# Tuning a minibinder against PqqD

The target, PqqD (Coenzyme PQQ synthesis protein D) from Lachnobacterium bovis: MFKKHKSSFNYVDYIPSHNPKYKWDKKEKDSNELVTIYIERKNLSDKFAQRFFKKPKVTNVDLDKFGSFVWLKVDGKKTIYEIGKEIKKEYGESVEPLYERLATFIEILRKNQFVKLEKSIKN

The starting 88-residue minibinder: MEEEIEFVEEAVDLLELIVEEGEYGEPFGGGAASWKVNGAAEFLKELGKLSEEEVEDIKAIVNPSRKLSKEKARRLVEKLYRIVEELR

Structure prediction before any mutation:
């Protein structure tokens, strides 16, 4: 189970959704769909972008195979628990400890503002 | 400088999460953290606060290089928080 940084927070009942501020796409590579999230200059101050990213208009955030699978299952409807069941069905034991890894990844996405979390309303 | 410090602090928080809560380089999509962590590390190197070796070690935590012990990774996180305090 995900170890909480704040004692009152439980992630598995939350519903992640993509932040529309960040564009993304997918492309097939080696029989996997791999996601790239694009961070445009307008989402960072120009002075940071010039310093850290050598004046590109866009910074590419490339997700790996498992991260891409998770990203593509985020739809604003499924809870983190339900997404985990789909991961387990697709990958089996190879992803264990599943919910610890999933919760950590979703928290990374949330801290980057790539996803928003909403509490499940009665389901 | 406040925006830069905030960016660096956010990056250190992500790095700490990876070091403490997940196997670094192993949580799904380590790349999701690397863009911010790598940027912060390069910035701190430009300020003379990190060596090139320290920058590469930090990048290895969020990229599947996977060569650092957890103890060394924790020491880097501690140093980074001290640097953030110094910059305030």
């Amino acid at each position: 189970m995900f170890k909480k940084h704040k004692s009152s927070f439980n992630y598995v009942d939350y519903i992640p959704s993509h932040n529309p501020k960040y564009k993304w796409d997918k492309k097939e590579k080696d029989s996997n769909e791999l996601v790239t999230i694009y961070i445009e200059r307008k989402n960072l101050s120009d002075k940071f972008a010039q310093r850290f990213f050598k004046k590109p208009k866009v910074t590419n955030v490339d997700l790996d195979k498992f991260g891409s699978f998770v990203w593509l299952k985020v739809d604003g409807k499924k809870t983190i628990y339900e997404i985990g069941k789909e991961i387990k069905k697709e990958y089996g034991e190879s992803v264990e400890p599943l919910y610890e890894r999933l919760a950590t990844f979703i928290e990374i996405l949330r801290k980057n503002q790539f996803v928003k979390l909403e509490k499940s309303i009665k389901n | 400088m406040e925006e830069e410090i905030e960016f660096v602090e956010e990056a250190v928080d992500l790095l700490e999460l990876i070091v403490e809560e997940g196997e670094y380089g192993e949580p799904f999509g380590g790349g999701a953290a690397s863009w911010k962590v790598n940027g912060a590390a390069e910035f701190l190197k430009e300020l003379g606060k990190l060596s090139e070796e320290e920058v590469e070690d930090i990048k290895a935590i969020v990229n599947p290089s996977r060569k650092l012990s957890k103890e060394k990774a924790r020491r880097l996180v501690e140093k980074l928080y001290r640097i953030v305090e110094e910059l305030r």

The site combined PqqD's helical residues Thr104, Phe105, Ile108 and Asn112 with a strand around Val61 and an aromatic patch of Phe48, Phe52 and Phe53. The binder met it with its first two helices and the loop between them. Every structure, and every verdict on binding, came from computation rather than experiment.

Each variant was compared with the template, the best design up to that point. Mutated positions are always the binder's.

## 1. Phe28→Pro, Ala33→Ile

Loop residue Phe28 lay against PqqD's Phe66, Leu102 and Phe105, while Ala33 in helix 2 grazed Ile108. The variant was predicted to bind far more weakly, and no reliable complex emerged. Lost aromatic surface or crowding at position 33 could have been responsible.

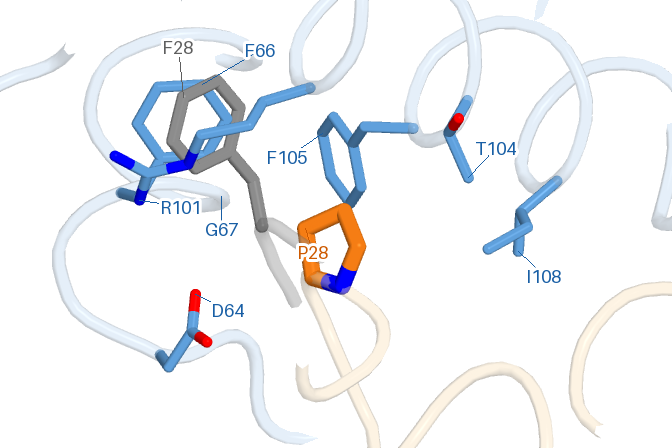
Phe28→Pro near PqqD's Phe66 and Phe105, with the old side chain gray, the new one orange and target residues blue. In every panel, a dashed line is a polar contact in that particular model; the description keeps to bonds found in a majority of the models.

## 2. Gly29→Tyr, Lys36→Thr

Gly29 in the loop skimmed the target's Asp64 and Phe105, and Lys36 in helix 2 brushed Asn112. The result was a large predicted loss, with no trustworthy binding mode. A tyrosine ring may not have fitted where glycine sat.

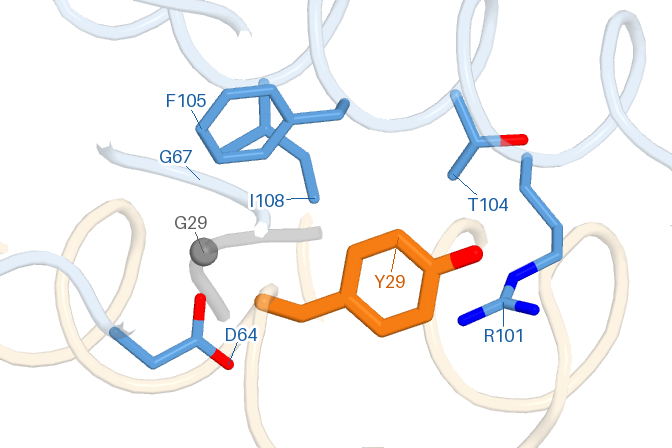
Gly29→Tyr beside the target's Asp64, Gly67 and Phe105.

## 3. Leu17→Lys, Gly31→Leu

Leu17 in helix 1 rested on PqqD's Glu107, Ile108 and Lys111; Gly31 in helix 2 lay near Val61 and Asp62. The pair was computed to be strongly unfavorable, leaving the placement uncertain. Charge on a greasy contact and bulk against the strand were both plausible causes.

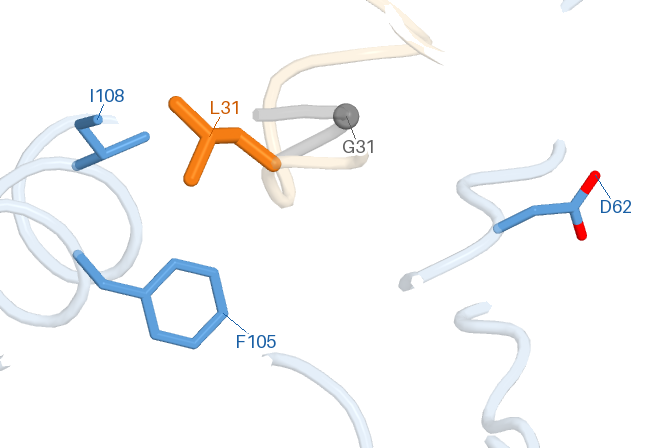
Gly31→Leu with PqqD's Asp62, Phe105 and Ile108.

## 4. Glu21→Ala, Gly31→Tyr, Trp35→Arg

Glu21 in helix 1 touched the target's His5, and Gly31 bordered its strand. Trp35 in helix 2 nestled among Ile39, Phe53, Val61 and Phe114 and hydrogen-bonded to Asn112. Predicted binding fell sharply, and the model could not dock the variant convincingly. Arginine probably suited that hydrophobic pocket poorly, though tyrosine could also have clashed.

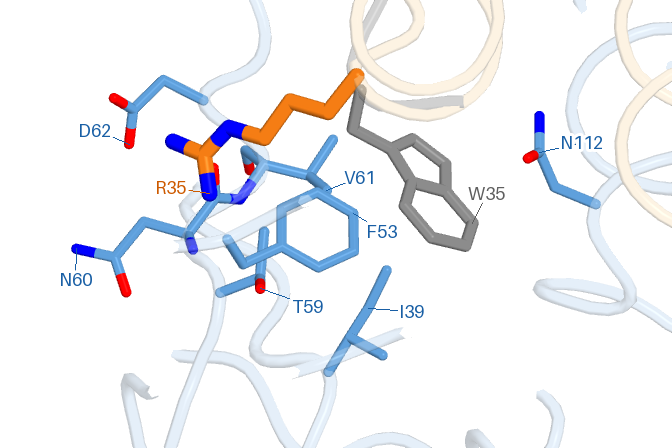
Trp35→Arg, overlaid on the template's pose, among target residues Ile39, Phe53, Val61 and Asn112.

## 5. Leu17→Met, Phe28→Ser, Gly31→Val

The old residues met PqqD's Ile108, Phe66 and Val61, respectively. This combination was predicted to bind more weakly. Met17 kept leucine's contacts and added the target's Phe2, Ser28 hydrogen-bonded to Asp64 and the Gly67 backbone, and Val31 pressed against Asp62 and Leu63. The polar bonds perhaps failed to repay the lost hydrophobic burial.

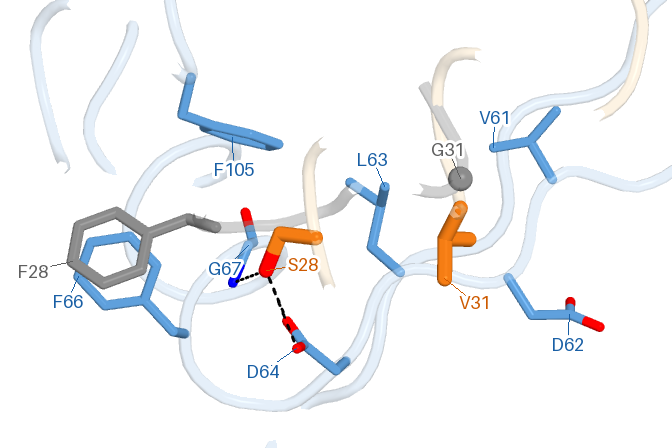
Phe28→Ser and Gly31→Val around PqqD's Asp62, Leu63, Asp64 and Phe105.

## 6. Phe28→Pro, Gly39→Pro, Arg74→Glu

Phe28 covered the target's Phe66 and Phe105, Gly39 in helix 2 only grazed Phe52, and Arg74 in helix 4 had no stable partner. The set gave a predicted gain and became the template.

Pro28 retained both phenylalanine contacts, Pro39 sat against PqqD's Phe52 and Phe53, and Glu74 stayed unengaged. The binder's Gly31 gained a backbone hydrogen bond with Asp62. Proline stacks well on aromatic rings, which may have helped. Its acceptability at 28 here cast suspicion on Ile33 in variant 1.

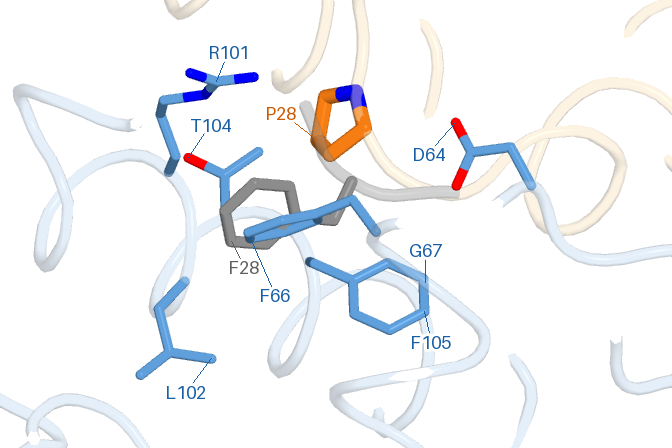
Phe28→Pro next to the target's Phe66, Arg101 and Phe105.

## 7. Glu16→Lys, Pro28→Arg

Glu16 in helix 1 had no lasting target contact, whereas Pro28 leaned on PqqD's Phe66 and Phe105. A large predicted loss followed. Lys16 merely brushed the target's Phe2 and Lys4, and Arg28 hardly reached Asp64 and Phe66. Losing the nonpolar fit probably hurt, as might positive charge near the lysine-rich N-terminus.

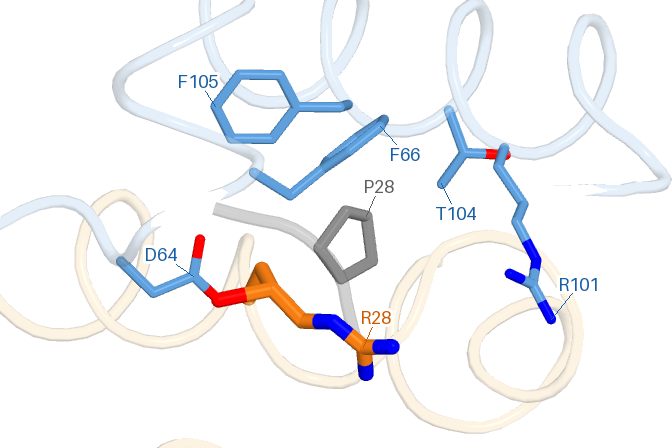
Pro28→Arg near PqqD's Asp64, Phe66 and Phe105.

## 8. Glu21→Arg, Glu26→Asn

Glu21 now hydrogen-bonded to the target's Thr104, and loop residue Glu26 lightly touched Arg101. The variant was predicted to bind more tightly, so both mutations were kept. Arg21 preserved the Thr104 bond and also lay against that residue, while Asn26 formed a backbone hydrogen bond to Arg101. Either addition could explain the gain.

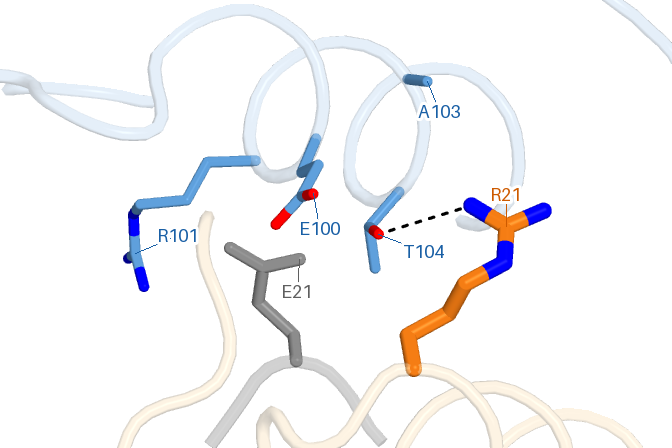
Glu21→Arg with the target's Glu100, Arg101 and Thr104.

## 9. Asp13→His, Ala32→Val, Glu46→Arg

Asp13 in helix 1 and Glu46 in helix 2 formed salt bridges with PqqD's Lys111 and Arg51, respectively; Ala32's backbone hydrogen-bonded to Asn112. The trio was computed to be unfavorable. Both bridges vanished, and Val32 contacted the target's Val61, Ile108 and Phe114. The lost charge pairs may have outweighed that packing, or valine was too bulky.

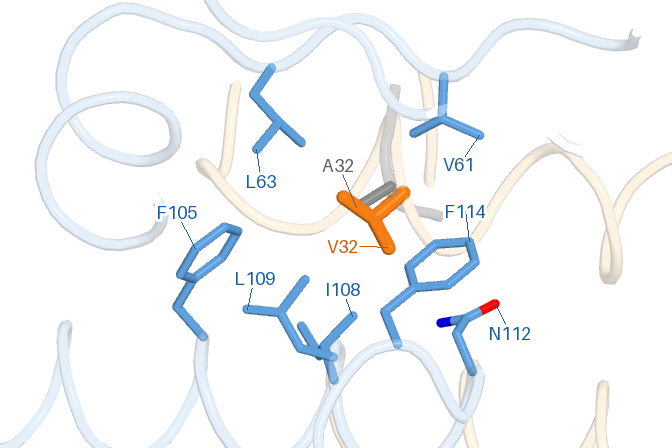
Ala32→Val among PqqD's Val61, Ile108, Asn112 and Phe114.

## 10. Asp13→Glu, Gly30→Lys

Asp13 paired with the target's Lys111, and the backbone of loop residue Gly30 bonded to Asp64. Binding was predicted to be much weaker. The binder shifted, Glu13 scarcely met Lys111, and Lys30 found no steady partner. Since the acid kept its charge, the trouble was probably geometric, perhaps a loop conformation that needed glycine.

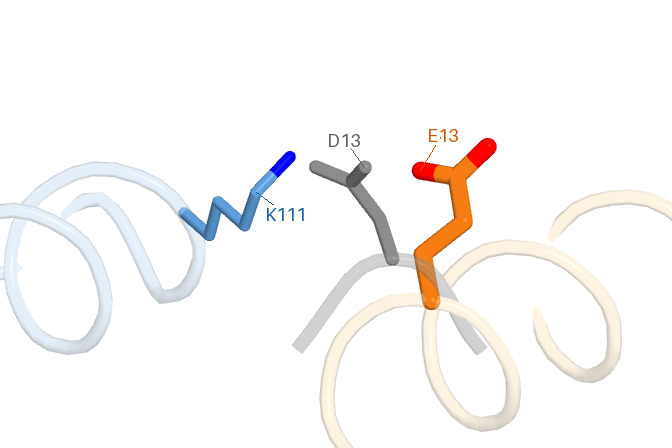
Asp13→Glu beside the target's Lys111.

## 11. Leu17→Ile, Glu42→Lys

Leu17 lay across PqqD's Glu107, Ile108 and Lys111, and Glu42 in helix 2 skirted Phe52. Predicted binding was essentially unchanged, and the template stayed. Ile17 kept the same partners, as suits a similar hydrophobe. Lys42 settled against Phe52, while the binder's Arg21 lost its bond to Thr104.

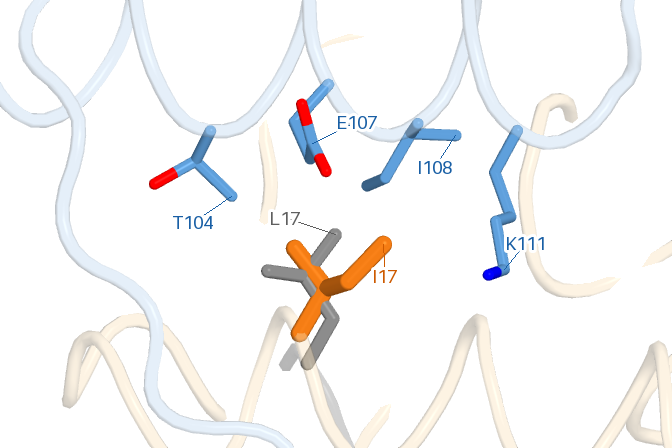
Leu17→Ile against PqqD's Glu107, Ile108 and Lys111.

## 12. Glu4→Gln, Leu14→Tyr

In helix 1, Glu4 touched the target's Phe48, and Leu14 fitted against Ile108 and Lys111. The pair was computed to be highly unfavorable, with no dependable docked structure. Tyrosine crowding the interface seemed likelier than harm from the mild glutamine substitution, but neither was tested alone.

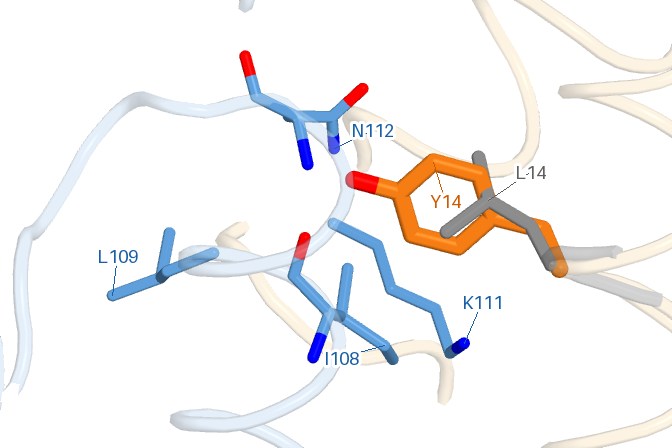
Leu14→Tyr, overlaid on the template's pose, near target residues Ile108, Lys111 and Asn112.

## 13. Glu23→Phe, Glu42→Asp

Glu23 in the loop made a salt bridge with PqqD's Arg101, and Glu42 grazed Phe52. This was a predicted gain, and the variant became the template. Phe23 spread over the target's Glu100, Arg101 and Thr104, while Asp42 remained peripheral. The binder's Asp13 and Glu16 also picked up Lys3 and His5, respectively. Covering the aliphatic parts of polar side chains may have been worth more than an exposed ion pair.

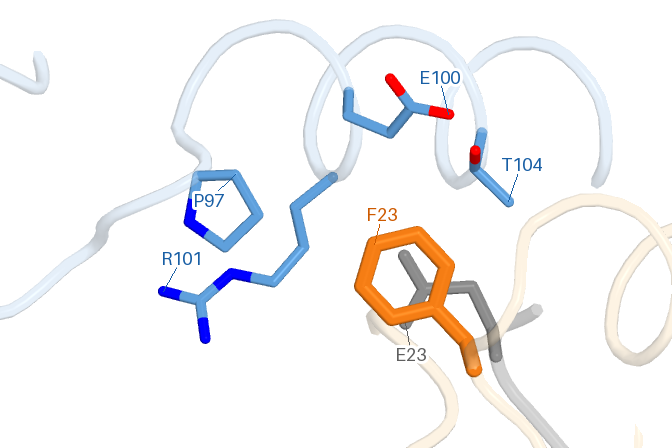
Glu23→Phe over the target's Glu100, Arg101 and Thr104.

## 14. Gly29→Asn, Phe43→Glu

Gly29 ran close to PqqD's Asp62 through Asp64, and Phe43 in helix 2 met Phe52. The variant was predicted to bind more weakly. Asn29 contacted Leu63 and Phe105, and Glu43 paired with Arg51 while still touching Phe52, but the binder's Asp13 lost its salt bridges. A side chain at 29 may have nudged the binder out of register, and the aromatic pairing was gone too.

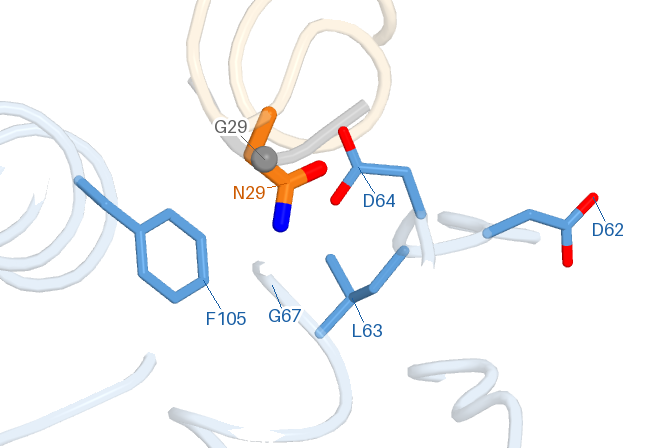
Gly29→Asn beside PqqD's Leu63, Asp64 and Phe105.

## 15. Arg21→His, Gly29→Leu

Arg21 hydrogen-bonded to the target's Thr104 and Lys6 backbone, while Gly29 skimmed Asp64 and Phe105. The predicted loss was large. His21 still touched Thr104 but bonded to Glu100 instead, Leu29 only brushed Asp64, and the binder's Asp13 bridges disappeared. Every replacement of Gly29 had accompanied a predicted loss, suggesting little room there.

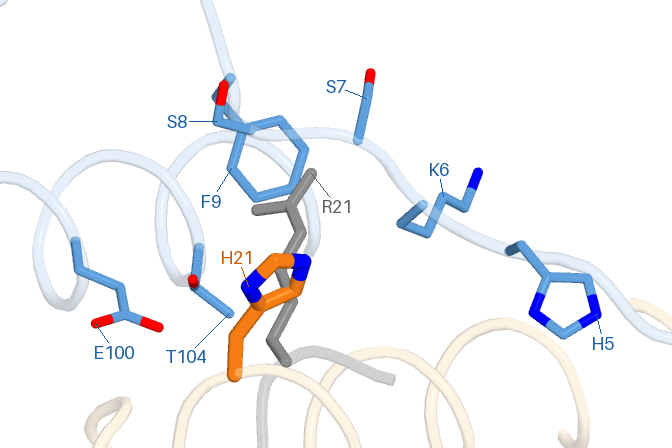
Arg21→His near the target's Lys6, Glu100 and Thr104.

## 16. Ala32→Leu, Trp35→Ala, Tyr81→Phe

Ala32 and Trp35 both bonded to PqqD's Asn112, Trp35 filled the neighboring pocket, and Tyr81 in helix 4 touched Lys3. Together the mutations were computed to be very unfavorable. Leu32 reached the target's Val61, Ile108 and Phe114, and Phe81 met Met1, but Ala35 made only glancing contacts. The vacated pocket was the likeliest cause.

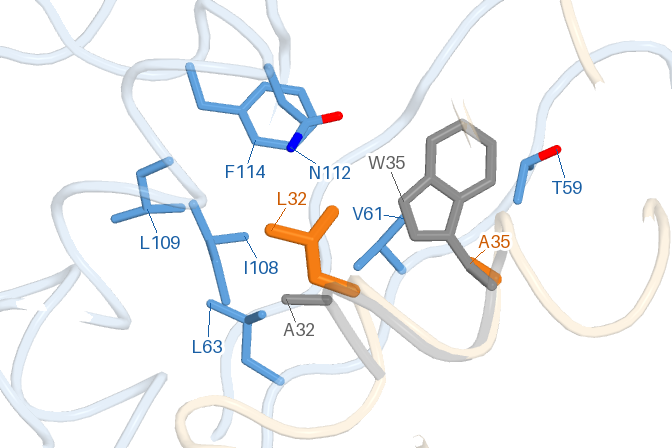
Ala32→Leu and Trp35→Ala around PqqD's Val61, Ile108, Asn112 and Phe114.

## 17. Leu14→Ile, Phe23→Ile

Leu14 rested on the target's Ile108 and Lys111, and Phe23 covered Glu100, Arg101 and Thr104. Predicted binding weakened. Ile14 kept its partners, but Ile23 held only Thr104, and the binder's Asp13 lost its salt bridges. The shorter, branched residue at 23 probably could not span the surface.

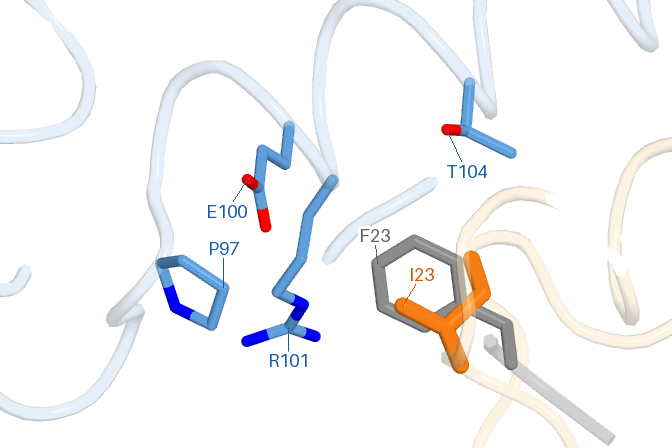
Phe23→Ile with the target's Glu100, Arg101 and Thr104.

## 18. Phe7→Pro, Glu46→Ser

Phe7 in helix 1 sat against PqqD's Phe48 and Phe53, and Glu46 paired with Arg51. The outcome was a predicted loss. Pro7 contacted Lys47, Phe48 and Phe52, while Ser46 had no stable partner. Proline may have distorted the helix, and the broken salt bridge could have added to the cost.

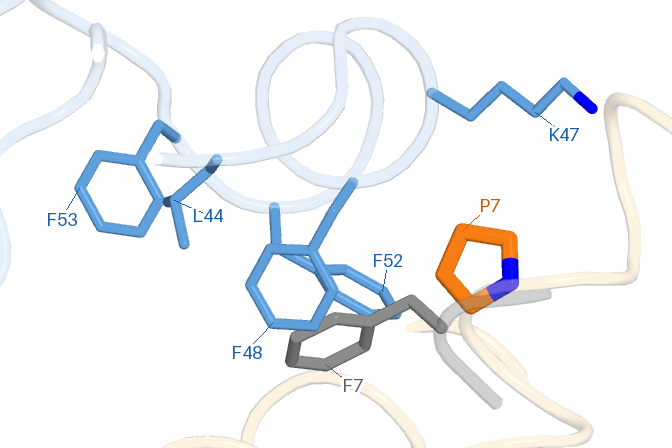
Phe7→Pro near PqqD's Lys47, Phe48, Phe52 and Phe53.

## 19. Arg21→Met, Phe23→Met

Arg21 bonded to the target's Lys6 backbone and Thr104, beside Phe23 on Glu100, Arg101 and Thr104. The variant was predicted to bind about as well as the template, which was retained. Met21 traded hydrogen bonds for packing with PqqD's Phe9, Glu100 and Thr104, and Met23 kept phenylalanine's partners. Reach appeared to matter more here than charge or aromaticity.

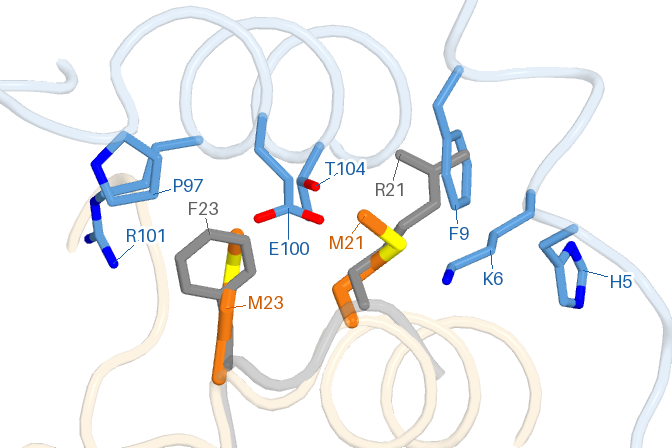
Arg21→Met and Phe23→Met around the target's Phe9, Glu100, Arg101 and Thr104.

## The best design and what PqqD wants

Variant 13 was best overall, with a confidently modelled interface and much tighter predicted binding than the start. It carried Glu21→Arg, Glu23→Phe, Glu26→Asn, Phe28→Pro, Gly39→Pro, Glu42→Asp and Arg74→Glu.

Its sequence: MEEEIEFVEEAVDLLELIVERGFYGNPPGGGAASWKVNPAADFLKELGKLSEEEVEDIKAIVNPSRKLSKEKAERLVEKLYRIVEELR

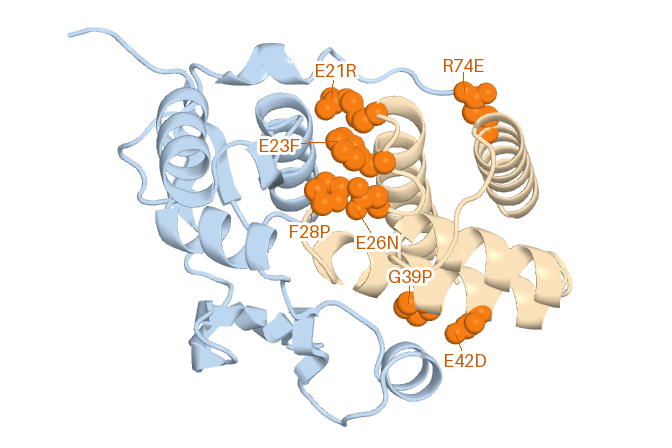
The final complex, with PqqD pale blue, the binder pale orange and side chains that differ from the start as orange spheres.

Because mutations came in groups, the lessons for single positions are inferences. The predictions favored a hydrophobic center: the binder's Trp35 in the pocket by PqqD's Val61 and Phe114, Leu14 and Leu or Ile at 17 along the helix bearing Ile108, Pro28 on Phe105, and Phe7, Pro39 and Phe43 on the aromatic patch. Around the target's Thr104, they favored long side chains, Arg or Met at 21 and Phe or Met at 23. At the rim, the binder's Asp13 and Glu46 complemented PqqD's Lys111 and Arg51.

The predictions argued against replacing Trp35, removing those acids, putting polar side chains at 28, or enlarging Gly29, Gly30, Gly31 or Ala32. Keeping that stretch small apparently let the binder's backbone come close enough to hydrogen-bond with the target's Asp62, Asp64 and Asn112.